# Editing a minibinder against a Flavobacterium HTH protein

The target is an HTH cro/C1-type domain-containing protein from Flavobacterium: MLDFSSALYKILGDRIKDRRDSLGMSQTNLSEELKDLKRASISNIEKGRQHPPLDTIYRLCEALRLDIHTILPTYSEVLDYIEKNNSDNKIERFLDSLDVEDKLTFEKIKNLLNKDKK

The starting design is a 94-residue minibinder: SAKEEAQEVLLMILSMLEEYHDNLEDDTDIEIEELEEAGEISEEEKEKKLEKIAVYKEYIAVLREFMSELKGNPDIDAKTFFSKNRGFFEKMLQ

A model of the two together, with the target as the first chain:
């Protein structure tokens, strides 16, 4: 199960990426504007792998011309995200409905996606 | 309904696979940049990593087409769609 912190920063990262994309900005363009954040850091923030401190979030918002209140999720949004990403019962029902060859393929996909999360 | 649930699950899995490969593409591109900056990559090594990036981009494009098709055609049965495209998923998993 995804914990609150991980879910929070995944949502934050998704919103940063979406805004950057909407402005037609590359990760490199954003990196150059911020000066002390390398492209790798921006990539990791967007993926939720790196948890930026509050002052970095402010600077990201300034560079993206975005109000910080639009990028930060509410408490309820984080809880909703956690609930939606706990879809194990639905996934197992789908898996159980598949024919044998499709089931084997779907299991490989599940293993690939679970390996990445660890 | 069970049909709607199955479609929801398939769209979620496709989205996760697309994200997985987008992350691989981006990580590999950054790795090339960092190794070049350090002078630690040969032309042969760089070409191999670029080939991986091209493959990831191909998979991302197909996964996006699948999601678009399912969203645009809500009557498509998710089980049938998955079975029809099993060959692609197996290729991707290699």
């Amino acid at each position: 199960m995804l914990d609150f912190s991980s879910a929070l920063y995944k949502i934050l990262g998704d919103r940063i990426k979406d805004r950057r994309d909407s402005l037609g900005m590359s990760q490199t363009n954003l990196s150059e504007e911020l000066k002390d954040l390398k492209r790798a850091s921006i990539s990791n923030i967007e993926k939720g792998r790196q948890h930026p401190p509050l002052d970095t979030i402010y600077r990201l918002c300034e560079a993206l011309r975005l109000d910080i209140h639009t990028i930060l999720p509410t408490y309820s949004e984080v809880l909703d995200y956690i609930e939606k990403n706990n879809s194990d019962n639905k996934i197992e029902r789908f898996l159980d409905s598949l024919d044998v060859e499709d089931k084997l393929t779907f299991e490989k996909i599940k293993n690939l996606l679970n390996k990445d999360k660890k | 309904s069970a049909k709607e649930e199955a479609q929801e699950v398939l769209l979620m899995i496709l989205s996760m696979l697309e994200e997985y490969h987008d992350n691989l593409e981006d990580d590999t591109d950054i790795e090339i940049e960092e190794l070049e900056e350090a002078g630690e990559i040969s032309e042969e090594e760089k070409e191999k990593k670029l080939e991986k990036i091209a493959v990831y981009k191909e998979y991302i494009a197909v996964l996006r087409e699948f999601m678009s098709e399912l969203k645009g055609n809500p009557d498509i049965d998710a089980k049938t769609f998955f079975s029809k495209n099993r060959g692609f998923f197996e290729k991707m998993l290699q």

Binder helices 1 and 3 lie against the target's C-terminal helices, covering nonpolar target residues from Ile91 to Leu113. The far end of helix 1 reaches a polar patch that includes target Gln27, Arg39, Ser43 and Lys47. All structures and binding effects described here are computed, not measured.

Each candidate is made from the baseline, the best design so far, and compared with it. Edits always refer to binder residues.

## Salt bridges on helices 1 and 3

What does Glu90Met + Leu93Ile do, when Glu90 hydrogen-bonds to target Thr105 and pairs with Lys108, and Leu93 touches target Lys108, Ile109 and Leu112?

The calculation is neutral, so the baseline stays. Met90 rests on target Thr105 without either polar link, while Ile93 keeps leucine's partners. Those polar links appear dispensable in this combination.

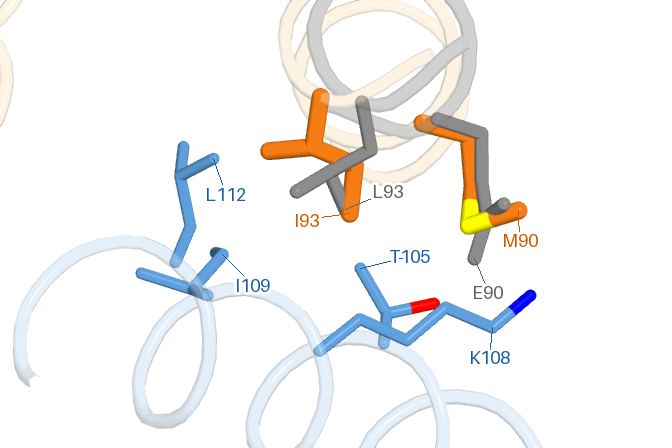
Glu90Met + Leu93Ile, with old side chains gray, new ones orange, and target Thr105, Lys108, Ile109 and Leu112 blue. Here and below, any dashes link polar atoms that lie close in one sampled model; the discussion ignores those that don't recur across predictions.

How does Glu19Val fare, given that Glu19 forms a salt bridge with target Lys10?

It is neither favored nor disfavored, and is set aside. Valine finds no lasting partner, which suggests the bridge contributes little, as is common when water competes for the charges.

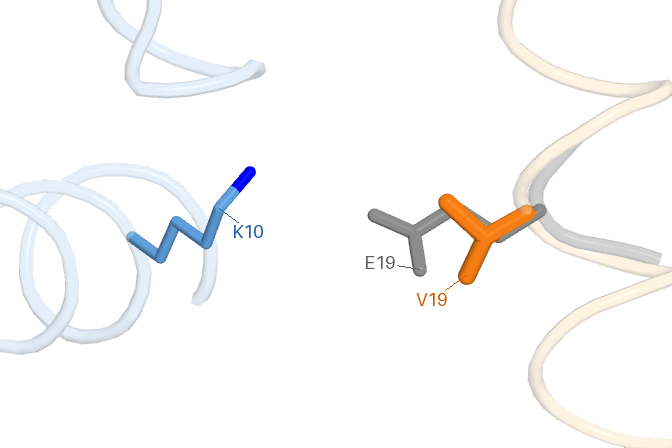
Glu19Val beside target Lys10.

Glu33 pairs with target Arg39, so what follows from Glu33Asp?

The candidate ties with the baseline and is not kept. Aspartate is one carbon shorter but still makes the salt bridge, so either length seems to serve.

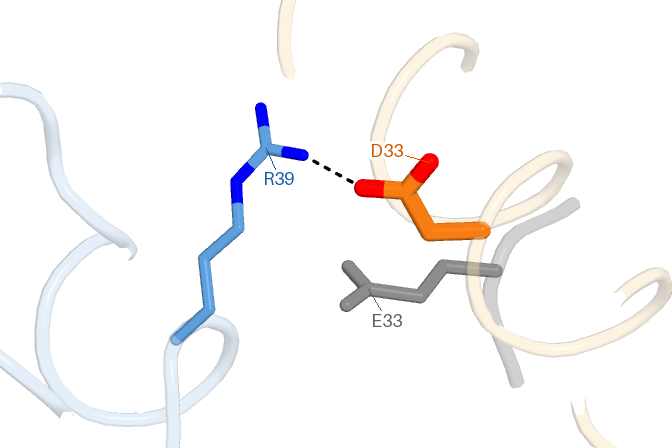
Glu33Asp beside target Arg39.

## The aromatic residues of helix 3

What about Glu5Ile + Phe82Trp, where Glu5 touches target Lys90 and pairs with Arg93, and Phe82 sits among target Leu98, Asp102, Thr105, Phe106 and Ile109?

The calculation strongly disfavors the pair, and it is dropped. No reliable bound arrangement emerges, so new contacts cannot be read. Tryptophan may be too bulky for the enclosed site, though neither edit is tested alone.

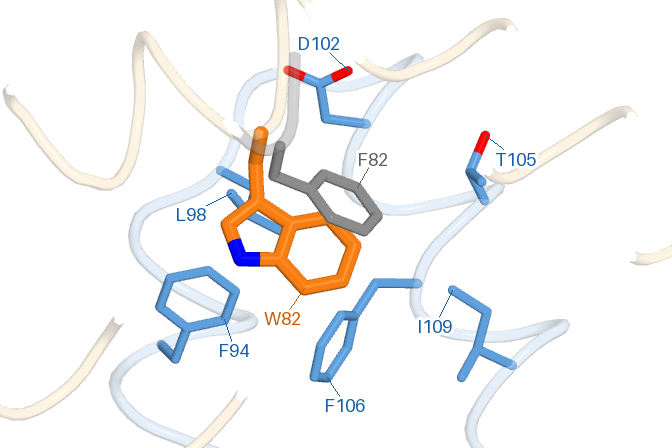
Phe82Trp, overlaid on the baseline's pose, with target Phe94, Leu98, Asp102, Thr105, Phe106 and Ile109.

What comes of Phe89Tyr, at a ring that lies against target Ile109?

The result is neutral and the baseline stands. Tyrosine makes the same contact, so the shared ring probably matters more than the added hydroxyl.

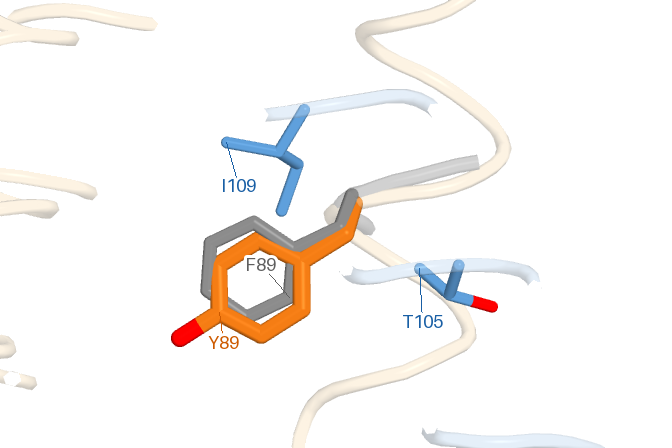
Phe89Tyr with target Thr105 and Ile109.

## The first turns of helix 1

How does Glu8Met do in place of a glutamate paired with target Lys90?

The calculation has no preference, so Glu8 stays. Methionine lies against the lysine, and contact with its hydrocarbon stem may offset the lost salt bridge.

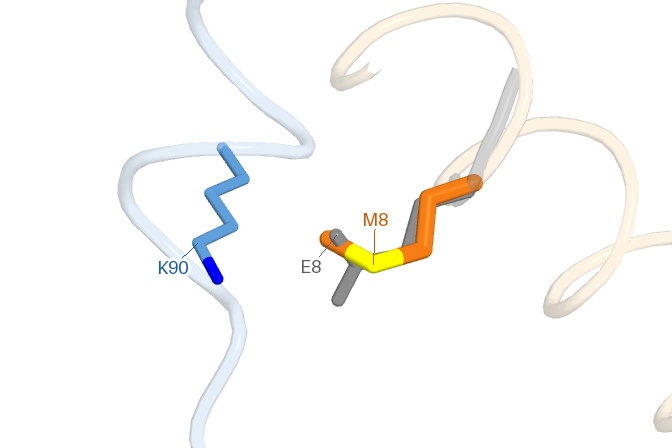
Glu8Met beside target Lys90.

What happens with Glu5Trp + Ile30Trp, when Glu5 meets target Lys90 and Arg93, and Ile30 rests on target Arg39 and Ala40?

The pair comes out level and is not adopted. Trp5 covers target Lys90, Arg93 and Phe94, while Trp30 moves to target Ser41. Binder Asn23 and Asp27 lose target Lys47, and binder Glu33 loses its salt bridge, so gains and losses may cancel. Such tolerance at position 5 hints that Phe82Trp is the costlier half of Glu5Ile + Phe82Trp.

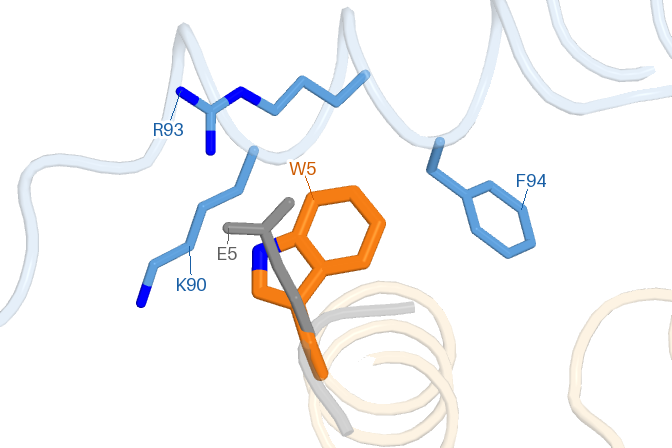
Glu5Trp with target Lys90, Arg93 and Phe94.

And Met12Ile + Arg86Met, where Met12 touches target Ser87 and Ile91, and Arg86 pairs with target Glu101 and Asp102 while touching Thr105?

Neither version is favored, so the baseline holds. Ile12 only grazes target Ser87. Met86 touches target Asp102 and Thr105 without salt bridges, and binder Glu90 loses its partners too. The contacts do not explain why these losses cost so little.

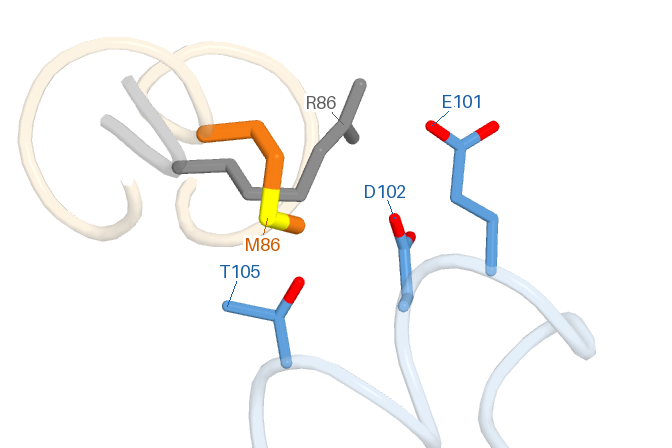
Arg86Met with target Glu101, Asp102 and Thr105.

## The two ends of helix 3

What does Leu93Tyr do where leucine meets target Lys108, Ile109 and Leu112?

It is neutral in the calculation and is left behind. Tyrosine trades target Leu112 for Thr105. Target Ile109 gains binder Met92 but loses binder Phe82, and binder Glu90 gives up its salt bridge. The larger ring seems merely to redistribute the packing.

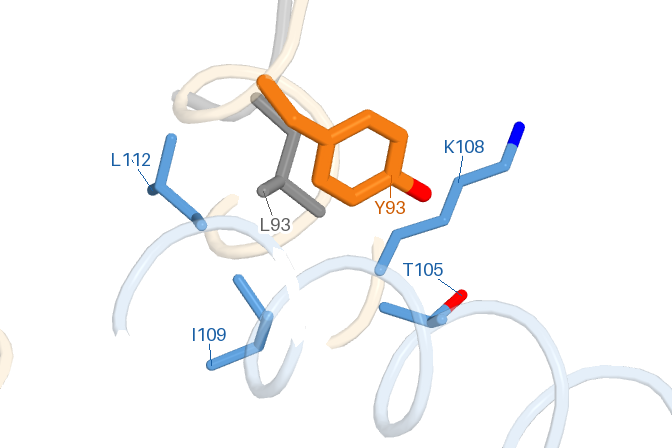
Leu93Tyr with target Thr105, Lys108, Ile109 and Leu112.

Lys79 touches target Ser97 and Leu98 and hydrogen-bonds to that serine's backbone, so how does Lys79Tyr compare?

The two are about even, and lysine stays. Tyrosine keeps both partners, also hydrogen-bonds to the serine, and reaches target Phe94. Extra contact here brings no evident gain in predicted binding.

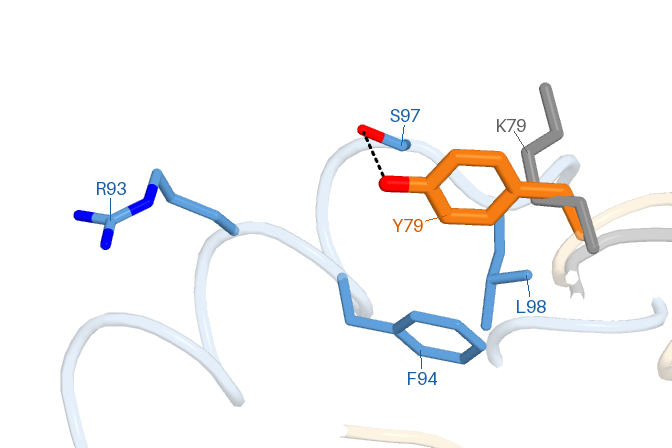
Lys79Tyr with target Arg93, Phe94, Ser97 and Leu98.

What of Ala78Gly + Leu93Ile, with Ala78 just brushing target Phe94 and Leu93 against target Lys108, Ile109 and Leu112?

The calculation is indifferent, leaving the baseline in place. Gly78 still only brushes the ring, Ile93 loses target Leu112, and binder Lys79 picks up target Phe94. Both edited positions appear to tolerate modest changes of shape.

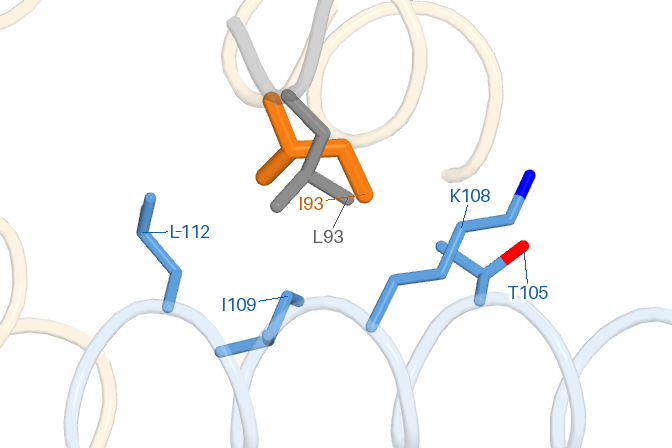
Leu93Ile with target Thr105, Lys108, Ile109 and Leu112.

## Polar sites and the contact with target Phe94

How does Ala6Leu + Asp26Thr fare, when Ala6 rests on target Phe94, and Asp26 hydrogen-bonds to target Gln27 and Ser43 and pairs with Arg39 and Lys47?

This candidate is heavily disfavored by the calculation and discarded. The binder shifts, with Leu6 still on target Phe94 but Thr26 lacking any stable partner. Removing an acid from a positive patch could be responsible, as could extra bulk at position 6.

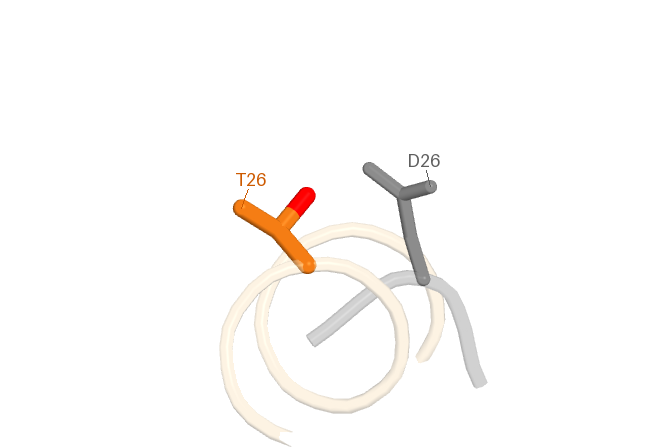
Asp26Thr, with the old binder overlaid on the new pose and no target residue near enough to draw.

What does Lys79Arg change, given lysine's contacts with target Ser97 and Leu98 and its hydrogen bond to the target backbone?

The outcome is a tie, so Lys79 remains. Arginine keeps both neighbors but not the hydrogen bond, which therefore seems to matter little.

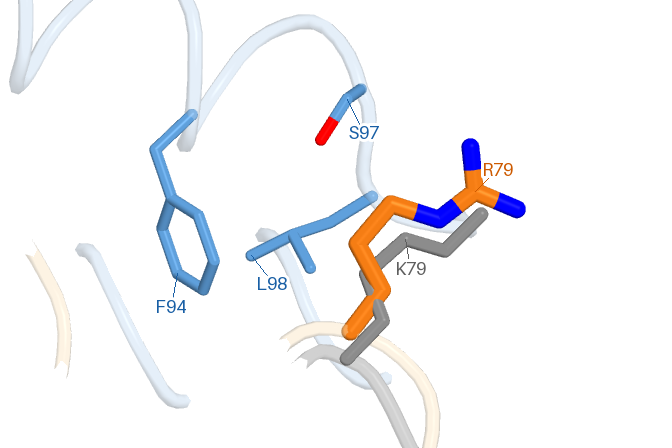
Lys79Arg with target Phe94, Ser97 and Leu98.

What results from Ala6Met + Arg86Lys, where Ala6 meets target Phe94 and Arg86 engages target Glu101, Asp102 and Thr105?

Strongly disfavored by the calculation, the pair is dropped. The binder cannot be placed with confidence, so its contacts are unknown. Position 86 accepts methionine in an earlier pair, whereas both candidates that enlarge Ala6 fare badly. Crowding against target Phe94 is thus plausible, though never isolated.

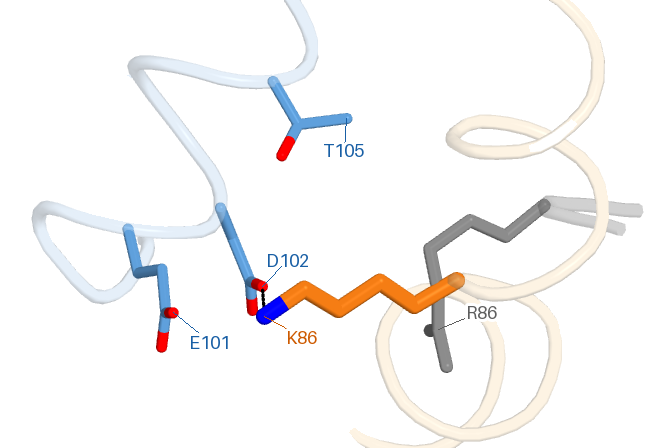
Arg86Lys with target Glu101, Asp102 and Thr105.

How does Asp26Glu compare, at the acid that links target Gln27, Arg39, Ser43 and Lys47?

The calculation favors it, and it becomes the baseline. Glu26 keeps the hydrogen bonds to target Gln27 and Ser43 and the bridge to Lys47, but loses target Arg39 and approaches the like charge of target Glu46. These contacts do not explain the gain, although a longer side chain might reach its partners with less strain.

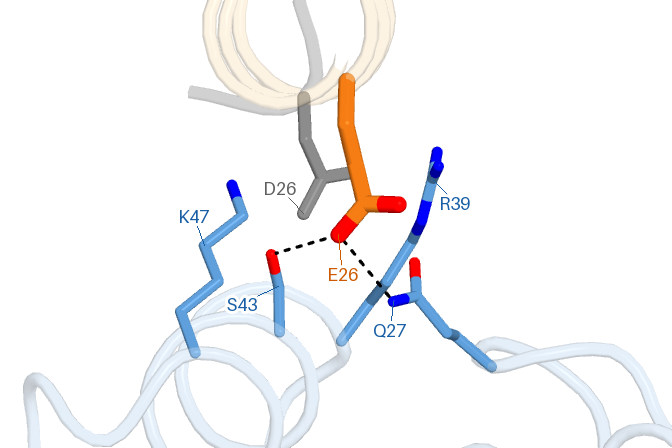
Asp26Glu with target Gln27, Arg39, Ser43 and Lys47.

With Glu26 in place, what does Tyr20Lys + Glu51Ala do, when Tyr20 touches target Leu112 and Asp116, and Glu51 on binder helix 2 has no lasting target contact?

The pair is favored by the calculation, and both edits are kept. Lys20 still lies on target Leu112 and adds a salt bridge to Asp116, a sensible match for a hydrocarbon stem with a positive tip. Ala51 stays out of steady contact but could help through helix stability or overall charge, so neither edit can take sole credit.

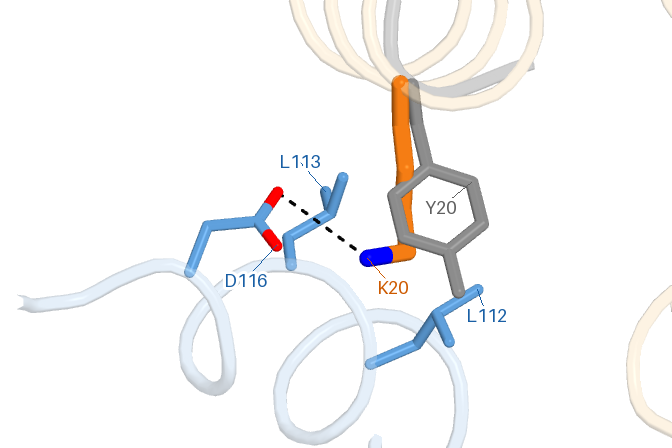
Tyr20Lys with target Leu112, Leu113 and Asp116.

## The whole interface

The best design carries Tyr20Lys + Asp26Glu + Glu51Ala. The calculation strongly favors it over the start and models its interface with confidence.

Its sequence is: SAKEEAQEVLLMILSMLEEKHDNLEEDTDIEIEELEEAGEISEEEKEKKLAKIAVYKEYIAVLREFMSELKGNPDIDAKTFFSKNRGFFEKMLQ

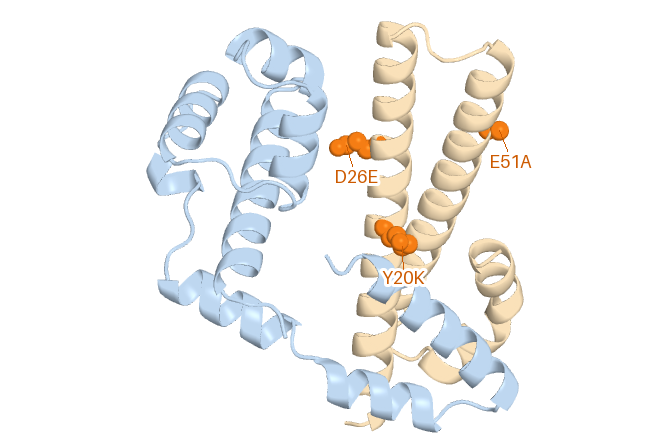
The final complex, with the target pale blue, the binder pale orange, and the side chains from Tyr20Lys + Asp26Glu + Glu51Ala as orange spheres.

What does this target want from a binder?

The predictions favor a nonpolar face bordered by matching charges. Binder Ala6, Val9, Met12, Ile13, Met16, Leu17, Phe82, Phe89 and Leu93 cover the target's hydrophobic surface, though several are never varied. Binder position 26 does best with an acid, glutamate over aspartate, facing target Gln27, Ser43 and Lys47. Lysine at binder position 20, beside target Leu112 and Asp116, is favored together with alanine at 51.

Salt bridges from binder positions 5, 8, 19, 86 and 90 look replaceable, and larger side chains at 79 or 93 offer no predicted gain. With the caution that each comes from paired edits, the predictions argue against enlarging Ala6, replacing Phe82 with tryptophan, or removing the acid at position 26.